# Antibody Fv designs against HypA

The target is the hydrogenase maturation factor HypA.

Target sequence: MHELAVTESLLKTATEYALENDAKKVTSLNLLIGTLSGIVDDSVQFYWDMISADTICSQAKLNIERQPAKFKCQSCQTEYALDGELSPCPNCGSVNIRVIAGDEFLLQSIEIEK

Starting Fv, with heavy (HC) and light (LC) chains each numbered sequentially: VH: QVQLQESGPGLVKPSETLSLTCTVSGGSIKKSYSSWGWIRQPPGKGLEWIGSIRNLKYTDYNPSLKSRVTISVDTSKNQFSLKMNSMTAADTAVYYCAREKEIIKFLPGQQSSYYIDYWGQGTLVTVSS VL: QSALTQPPSVSGAPGQRVAISCTGSSASNDPYIIAHWYQQLPRTAPKLLIYGNSIRASGVPDRFSGSQSGTSASLVITGLQPEDEADYFCQSWDNSLKALVFGTGTKVTVL

Here is the predicted structure of the unmutated complex.
Amino acid sequence: MHELAVTESLLKTATEYALENDAKKVTSLNLLIGTLSGIVDDSVQFYWDMISADTICSQAKLNIERQPAKFKCQSCQTEYALDGELSPCPNCGSVNIRVIAGDEFLLQSIEIEK
Amino acid sequence: QVQLQESGPGLVKPSETLSLTCTVSGGSIKKSYSSWGWIRQPPGKGLEWIGSIRNLKYTDYNPSLKSRVTISVDTSKNQFSLKMNSMTAADTAVYYCAREKEIIKFLPGQQSSYYIDYWGQGTLVTVSS
Amino acid sequence: QSALTQPPSVSGAPGQRVAISCTGSSASNDPYIIAHWYQQLPRTAPKLLIYGNSIRASGVPDRFSGSQSGTSASLVITGLQPEDEADYFCQSWDNSLKALVFGTGTKVTVL
């Protein structure tokens, strides 16, 4: 259900951009999705296939780029990436850390036909 | 899957007109608002864009070639064509037809571009007396 | 006419990393390049590799990646393989000229 709402918002946004650019059809959407977003690619694709039918975005391809999670320690300023679960700073052991990448959900570009 | 195939003469005499046709299969020129273009490559050299036809009617041409180039579409045959007048030895090249797609990037500011998603296999045109 | 500048050649051993630059002229007036990349194997037509600076075309391996910074773009090949030996061209769109502009081409040699 959460992915449905996100996917509906995506369709609305892509449609608005397409109309602003005098498009007759949107053929692709290029997305940046962070690994910390909680959004699953297959769920977005499933809902997209359903809701984009009979729209300007009908049969438009979703191209998903995954943004790895990155963190910055607030104690020692070390930037690091993690595979999987959160852990303390690998340099100093602090738990005072900030996410600096990996929570994105962005429409970066569309491909159109006019 | 869209496929593009060039056809036309492989030999053209100096001062004569080159006429090439690109046949599109696996897609429809009439139903698609894509752009359709011609690119050439002299043997052992780089790629040169010749021109494109957009939305079945708007043409853009390489400024250095514009005076002698015409691109047209025949939707009933699902084809588009290149005519190039006043051929010289310098025009000897492999000629490619292509499909072009428009991409609009939103960040850092909204900006459009065109790229080629499908190329024909190319046809060598030799200009020789 | 403007051209995108590329190095004439780069080389690397199998498994290594090579990078190809693509630099626009200031005449284009765009502060940011949008580069597209084509691979041309010997005696074949070019093939789309990367578009929109960083988007891989269908079927292109992850070892190919693209990026940009200002008016310069880069194609990176990691894990270089013998079949990567080819000519590589960048291409942009000049909106003021309504023209596609190709780079000068780079020959990648696998040692």

None of these antibodies was made or assayed, so every structure and binding effect described here is a prediction.

## 1. HC Asn55 to Tyr

Swapping HC Asn55, in CDR-H2, for Tyr makes predicted binding much weaker. The asparagine only grazes target Lys114, and the tyrosine design yields no reliable model of the complex. A bulky ring may not fit here, but there are no new contacts to confirm that. The starting design remains the parent sequence.

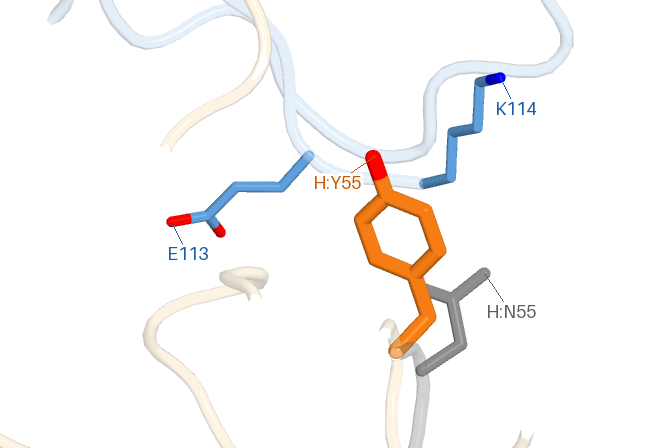
HC Asn55 to Tyr, overlaid on the parent's pose near target Glu113 and Lys114, with the old side chain gray, the new one orange and target residues blue. The close-ups each come from a single predicted structure, whose polar contacts are dashed; the text follows the consensus of the predictions, so the two can differ.

## 2. HC Lys105 to Ile

With Ile replacing HC Lys105 in CDR-H3, the design comes out ahead in the prediction. Lysine rests against target Ser109, whereas isoleucine just brushes Gln108 and Ser109, so added contact is not the explanation. Branched at its beta carbon, isoleucine favors an extended backbone and may steady this segment as it pairs with a HypA strand. The swap joins the parent sequence.

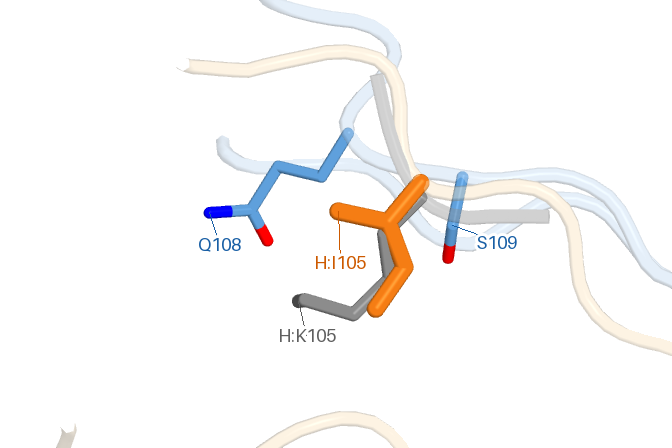
HC Lys105 to Ile beside target Gln108 and Ser109.

## 3. HC Glu102 to Gly

Changing HC Glu102, in CDR-H3, to Gly ranks far worse. Glutamate lies against target Ile112, shares a backbone hydrogen bond with it and forms a salt bridge to target Lys114. Glycine retains only the backbone bond. Other contacts rearrange, with HC Tyr115 losing its packing on target Glu111 and LC Ile55 leaving target Asn30. The acidic side chain probably anchors this end of the loop, which glycine may also make more flexible. Glu102 stays.

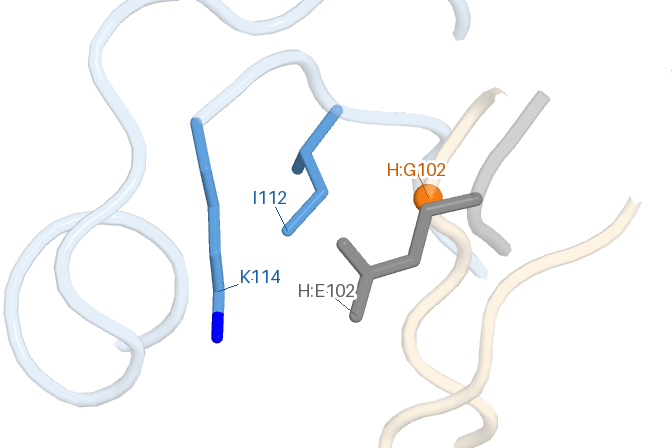
HC Glu102 to Gly with target Ile112 and Lys114.

## 4. HC Ser34 to Asp

Predicted binding is weaker when HC Ser34, in CDR-H1, becomes Asp. The serine's hydrogen bond to target Glu113 gives way to a close approach between negative charges. Repulsion is the likely cost, and a new contact between HC Leu107 and target Leu106 does not offset it. The swap is dropped.

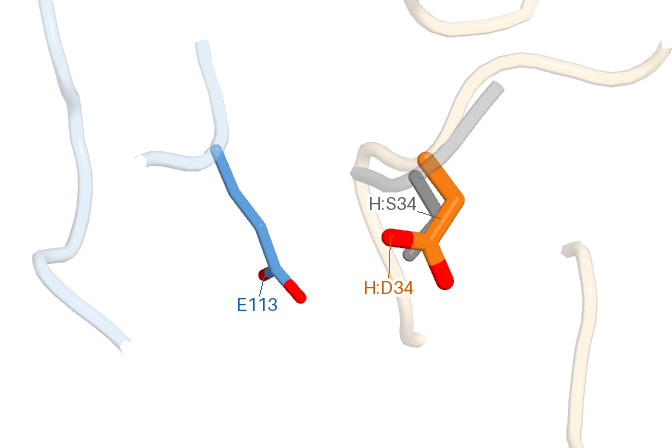
HC Ser34 to Asp next to target Glu113.

## 5. HC Tyr33 to Gly

Cutting HC Tyr33, in CDR-H1, back to Gly leaves the ranking about level. Tyrosine lies across target Lys24, Glu113 and Lys114, while glycine hardly reaches the latter two, and HC Ser34 loses its hydrogen bond to Glu113. These contacts appear to contribute little on balance. The parent sequence is unchanged.

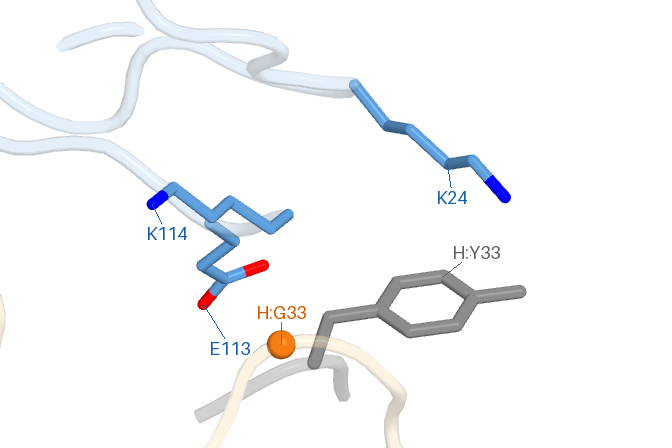
HC Tyr33 to Gly among target Lys24, Glu113 and Lys114.

## 6. HC Tyr33 to Phe

The swap of HC Tyr33 to Phe comes out behind in the prediction. Without its hydroxyl, the ring still meets target Glu113 but leaves Lys24 and Lys114. Lost contact alone cannot explain this, since glycine gives up more at no apparent cost. A wholly nonpolar ring may suit these charged surroundings less than either a polar ring or none. Tyr33 is retained.

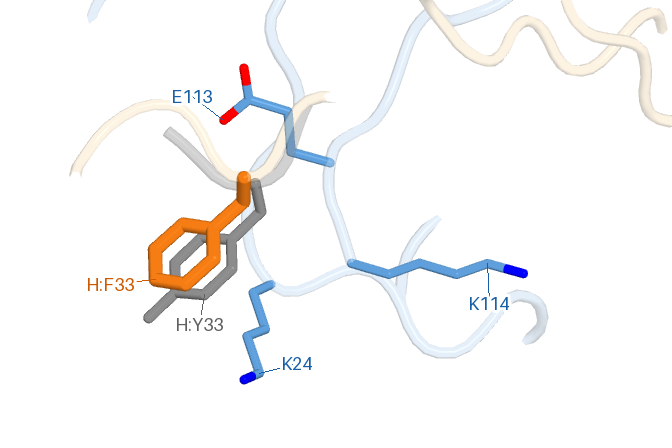
HC Tyr33 to Phe with target Lys24, Glu113 and Lys114.

## 7. HC Tyr115 to Phe

Phe in place of HC Tyr115, in CDR-H3, gives much weaker predicted binding. Tyrosine both presses against target Glu111 and hydrogen-bonds to it, and the phenylalanine design cannot be placed on HypA with confidence. Because only the hydroxyl is removed, its bond to the carboxylate is probably important. The parent sequence keeps Tyr115.

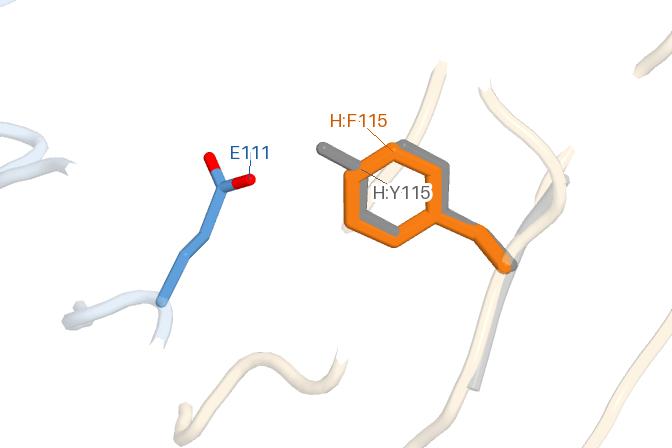
HC Tyr115 to Phe, overlaid on the parent's pose at target Glu111.

## 8. HC Ile104 to Val

Shortening HC Ile104, in CDR-H3, to Val makes no clear difference to predicted binding. Valine keeps the backbone hydrogen bond to target Ile110 and the packing against Asn21 and Ile112, but no longer packs against Ile110. The site seems to tolerate a smaller aliphatic group. The swap is not adopted.

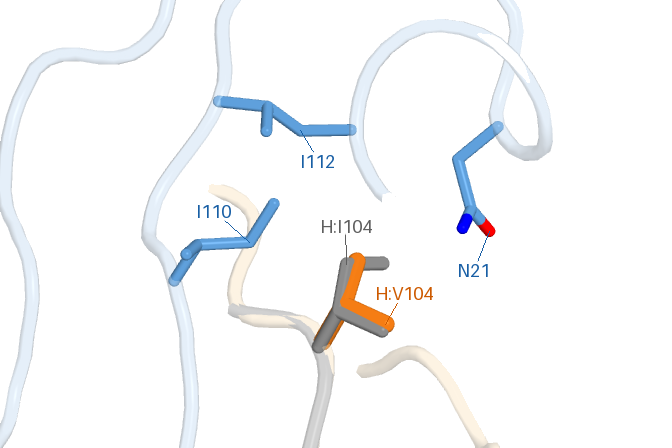
HC Ile104 to Val with target Asn21, Ile110 and Ile112.

## 9. HC Gln110 to Pro

Replacing HC Gln110, in CDR-H3, with Pro strengthens predicted binding. In the parent sequence, glutamine only skims target Tyr17, Glu20 and Asn21, while proline settles against the helical residue Tyr17. Proline rings pair well with aromatic side chains and restrict backbone motion, and either property could help. Pro110 is carried forward.

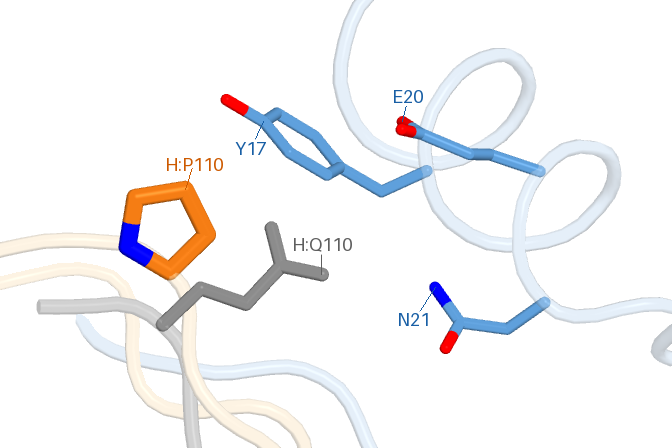
HC Gln110 to Pro near target Tyr17, Glu20 and Asn21.

## 10. HC Ser34 to Pro

A design with HC Ser34 changed to Pro ranks about even with the parent sequence. Proline makes no lasting contact with HypA, so the hydrogen bond to target Glu113 goes. HC Lys101 also loses its salt bridge to Glu113, and HC Tyr33 and Asn55 leave target Lys114, while LC Arg56 gains a salt bridge to target Glu65. The serine's bond looks dispensable, which suggests that charge is the trouble with aspartate. The parent sequence stands.

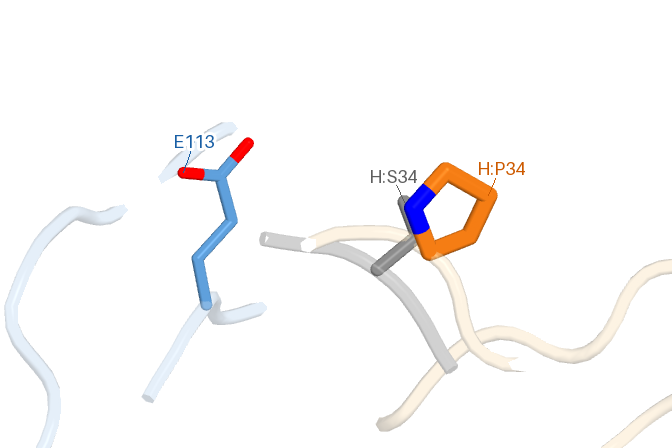
HC Ser34 to Pro beside target Glu113.

## 11. HC Tyr33 to Gly, with Pro110 present

On the parent sequence containing Pro110, HC Tyr33 to Gly again leaves predicted binding essentially unchanged. Packing on target Lys24, Glu113 and Lys114 dwindles to a light touch on the latter two. HC Ser34 and Lys101 lose their bonds to Glu113, and HC Asn55 loses its packing on Lys114, further evidence that these contacts are optional. The swap is not taken up.

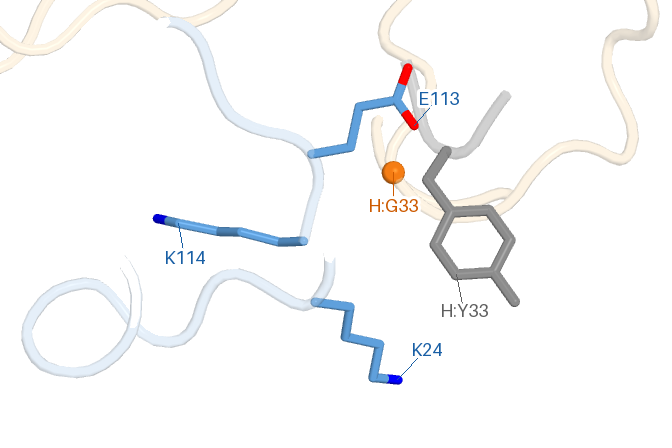
HC Tyr33 to Gly with target Lys24, Glu113 and Lys114.

## 12. HC Tyr114 to Phe

Turning HC Tyr114, in CDR-H3, into Phe neither helps nor hurts in the prediction. Neither ring holds a steady contact with HypA. Elsewhere, HC Asn55 leaves target Lys114 and LC Arg56 pairs with target Glu65. Unlike its neighbor at HC 115, this hydroxyl has no target partner, which probably explains the tolerance. Tyr114 remains.

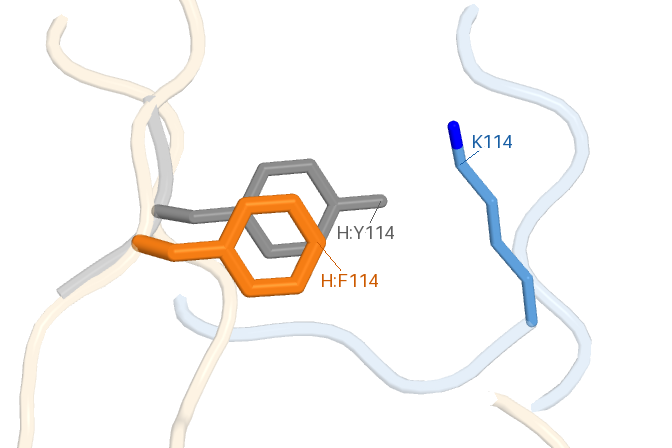
HC Tyr114 to Phe, shown with target Lys114.

## 13. HC Phe106 to Gly

The design ranks worse with Gly substituted for HC Phe106 in CDR-H3. Phenylalanine covers target Tyr17 and the strand from Leu107 to Ile110. Glycine preserves the backbone hydrogen bond to target Gln108 and adds one from its backbone to Tyr17, but supplies no packing. HC Leu107 gains contact with target Leu106, and HC Ser34 loses its bond to target Glu113. Leaving this largely hydrophobic patch uncovered is the likely penalty. The swap is discarded.

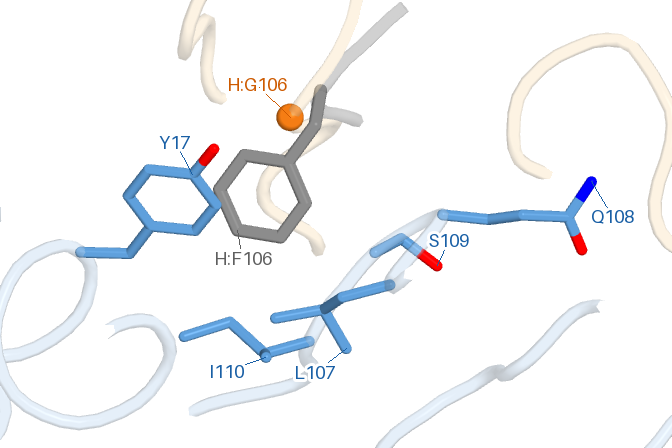
HC Phe106 to Gly with target Tyr17, Leu107, Gln108, Ser109 and Ile110.

## 14. HC Phe106 to Leu

Predicted binding is stronger with HC Phe106 changed to Leu. Leucine holds the backbone bond to target Gln108 and packs against Tyr17, Leu107 and Gln108, giving up the ring's reach to Ser109 and Ile110. HC Leu107 again meets target Leu106, but it does so with glycine too, so that alone cannot explain the gain. The patch seems to need a hydrophobic group, and leucine may fit more comfortably than a rigid ring. This design becomes the parent sequence.

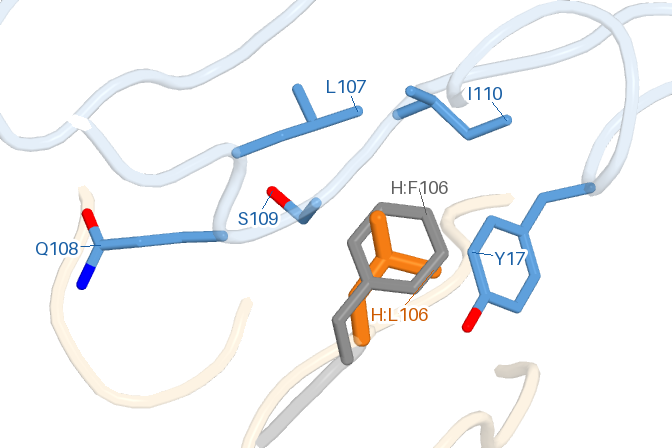
HC Phe106 to Leu with target Tyr17, Leu107, Gln108, Ser109 and Ile110.

## 15. HC Ile103 to Trp, Ile105 to Val and Leu106 to Asn

Swapping HC Ile103 to Trp, Ile105 to Val and Leu106 to Asn together puts the design far behind in the prediction. No dependable bound structure emerges. In the parent sequence, these CDR-H3 residues run along the target strand, with HC Ile103 against Ser109 and Glu111, HC Ile105 grazing Gln108 and Ser109, and HC Leu106 on Tyr17, Leu107 and Gln108. Tryptophan could crowd the strand and asparagine could be too polar for its patch, but no swap can be blamed individually. None is kept.

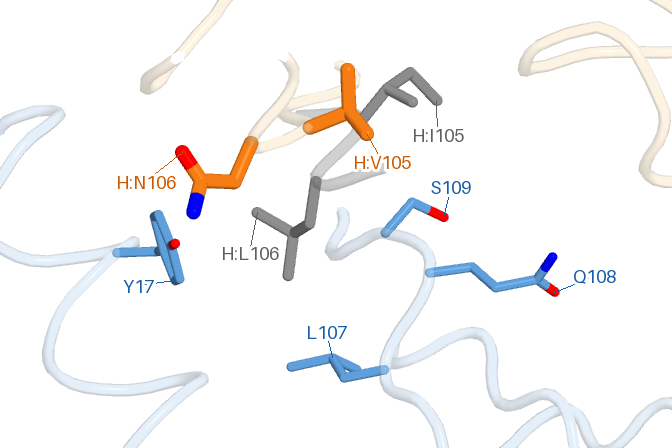
HC Leu106 to Asn and Ile105 to Val, overlaid on the parent's pose with target Tyr17, Leu107, Gln108 and Ser109.

## 16. HC Tyr33 to Gly, Ser34 to Pro and Ile104 to Leu

The combination of HC Tyr33 to Gly, Ser34 to Pro and Ile104 to Leu ranks better than the parent sequence. Leucine keeps the backbone bond to target Ile110 and the packing on Asn21 and Ile110, while trading Ile112 for Tyr17. Gly33 loses the tyrosine's packing, and both it and Pro34 only brush target Glu113. HC Ser32 gains a hydrogen bond to the backbone of target Lys114, and HC Lys101 loses its salt bridge to Glu113.

Gly33 and Pro34 are each neutral in earlier designs, but Leu104 is never tried alone, so the gain may come from the leucine, a reshaped CDR-H1 or both. All three swaps are kept.

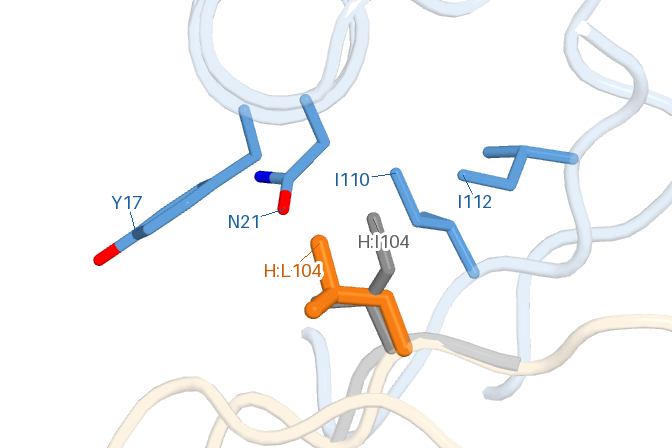
HC Ile104 to Leu with target Tyr17, Asn21, Ile110 and Ile112.

## The resulting design

Design 16 is the best overall, with a confidently modelled interface and much stronger predicted binding than the starting Fv. It carries HC Gly33, Pro34, Leu104, Ile105, Leu106 and Pro110, with the LC unchanged.

Final sequence: VH: QVQLQESGPGLVKPSETLSLTCTVSGGSIKKSGPSWGWIRQPPGKGLEWIGSIRNLKYTDYNPSLKSRVTISVDTSKNQFSLKMNSMTAADTAVYYCAREKEILILLPGPQSSYYIDYWGQGTLVTVSS VL: QSALTQPPSVSGAPGQRVAISCTGSSASNDPYIIAHWYQQLPRTAPKLLIYGNSIRASGVPDRFSGSQSGTSASLVITGLQPEDEADYFCQSWDNSLKALVFGTGTKVTVL

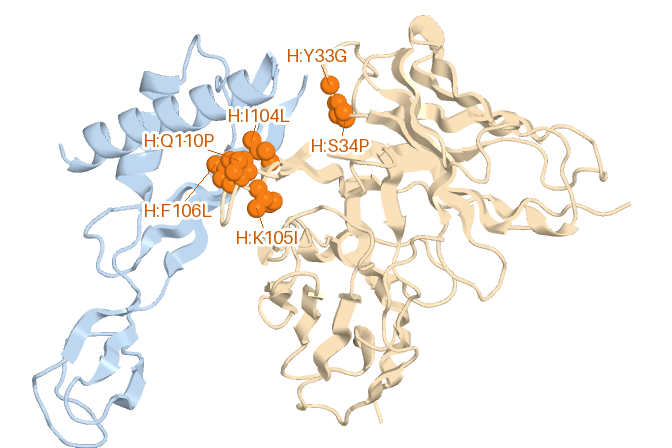
The whole final complex, with HypA pale blue, the Fv pale orange and side chains that differ from the start as orange spheres.

## What HypA wants from a binder

The predictions favor a CDR-H3 laid along HypA's C-terminal strand, with the backbones of HC 102, 104 and 106 hydrogen-bonded to target Ile112, Ile110 and Gln108. Moderately sized aliphatic side chains suit HC 103 to 107, including Ile rather than Lys at 105 and Leu rather than Phe at 106. HC Leu104, Leu106 and Pro110 gather around target Tyr17, while LC Ile55 rests on target Asn30.

The polar groups that appear to matter most are the carboxylate of HC Glu102, paired with target Lys114, and the hydroxyl of HC Tyr115, bonded to target Glu111. A small polar residue suits HC 55, where Asn bonds to the backbone of target Lys114 in the final model. HC 33 and 34 need little direct contact.

The predictions disfavor glycine at HC 102 or 106, phenylalanine at HC 33 or 115, tyrosine at HC 55, and a negative charge at HC 34 beside target Glu113.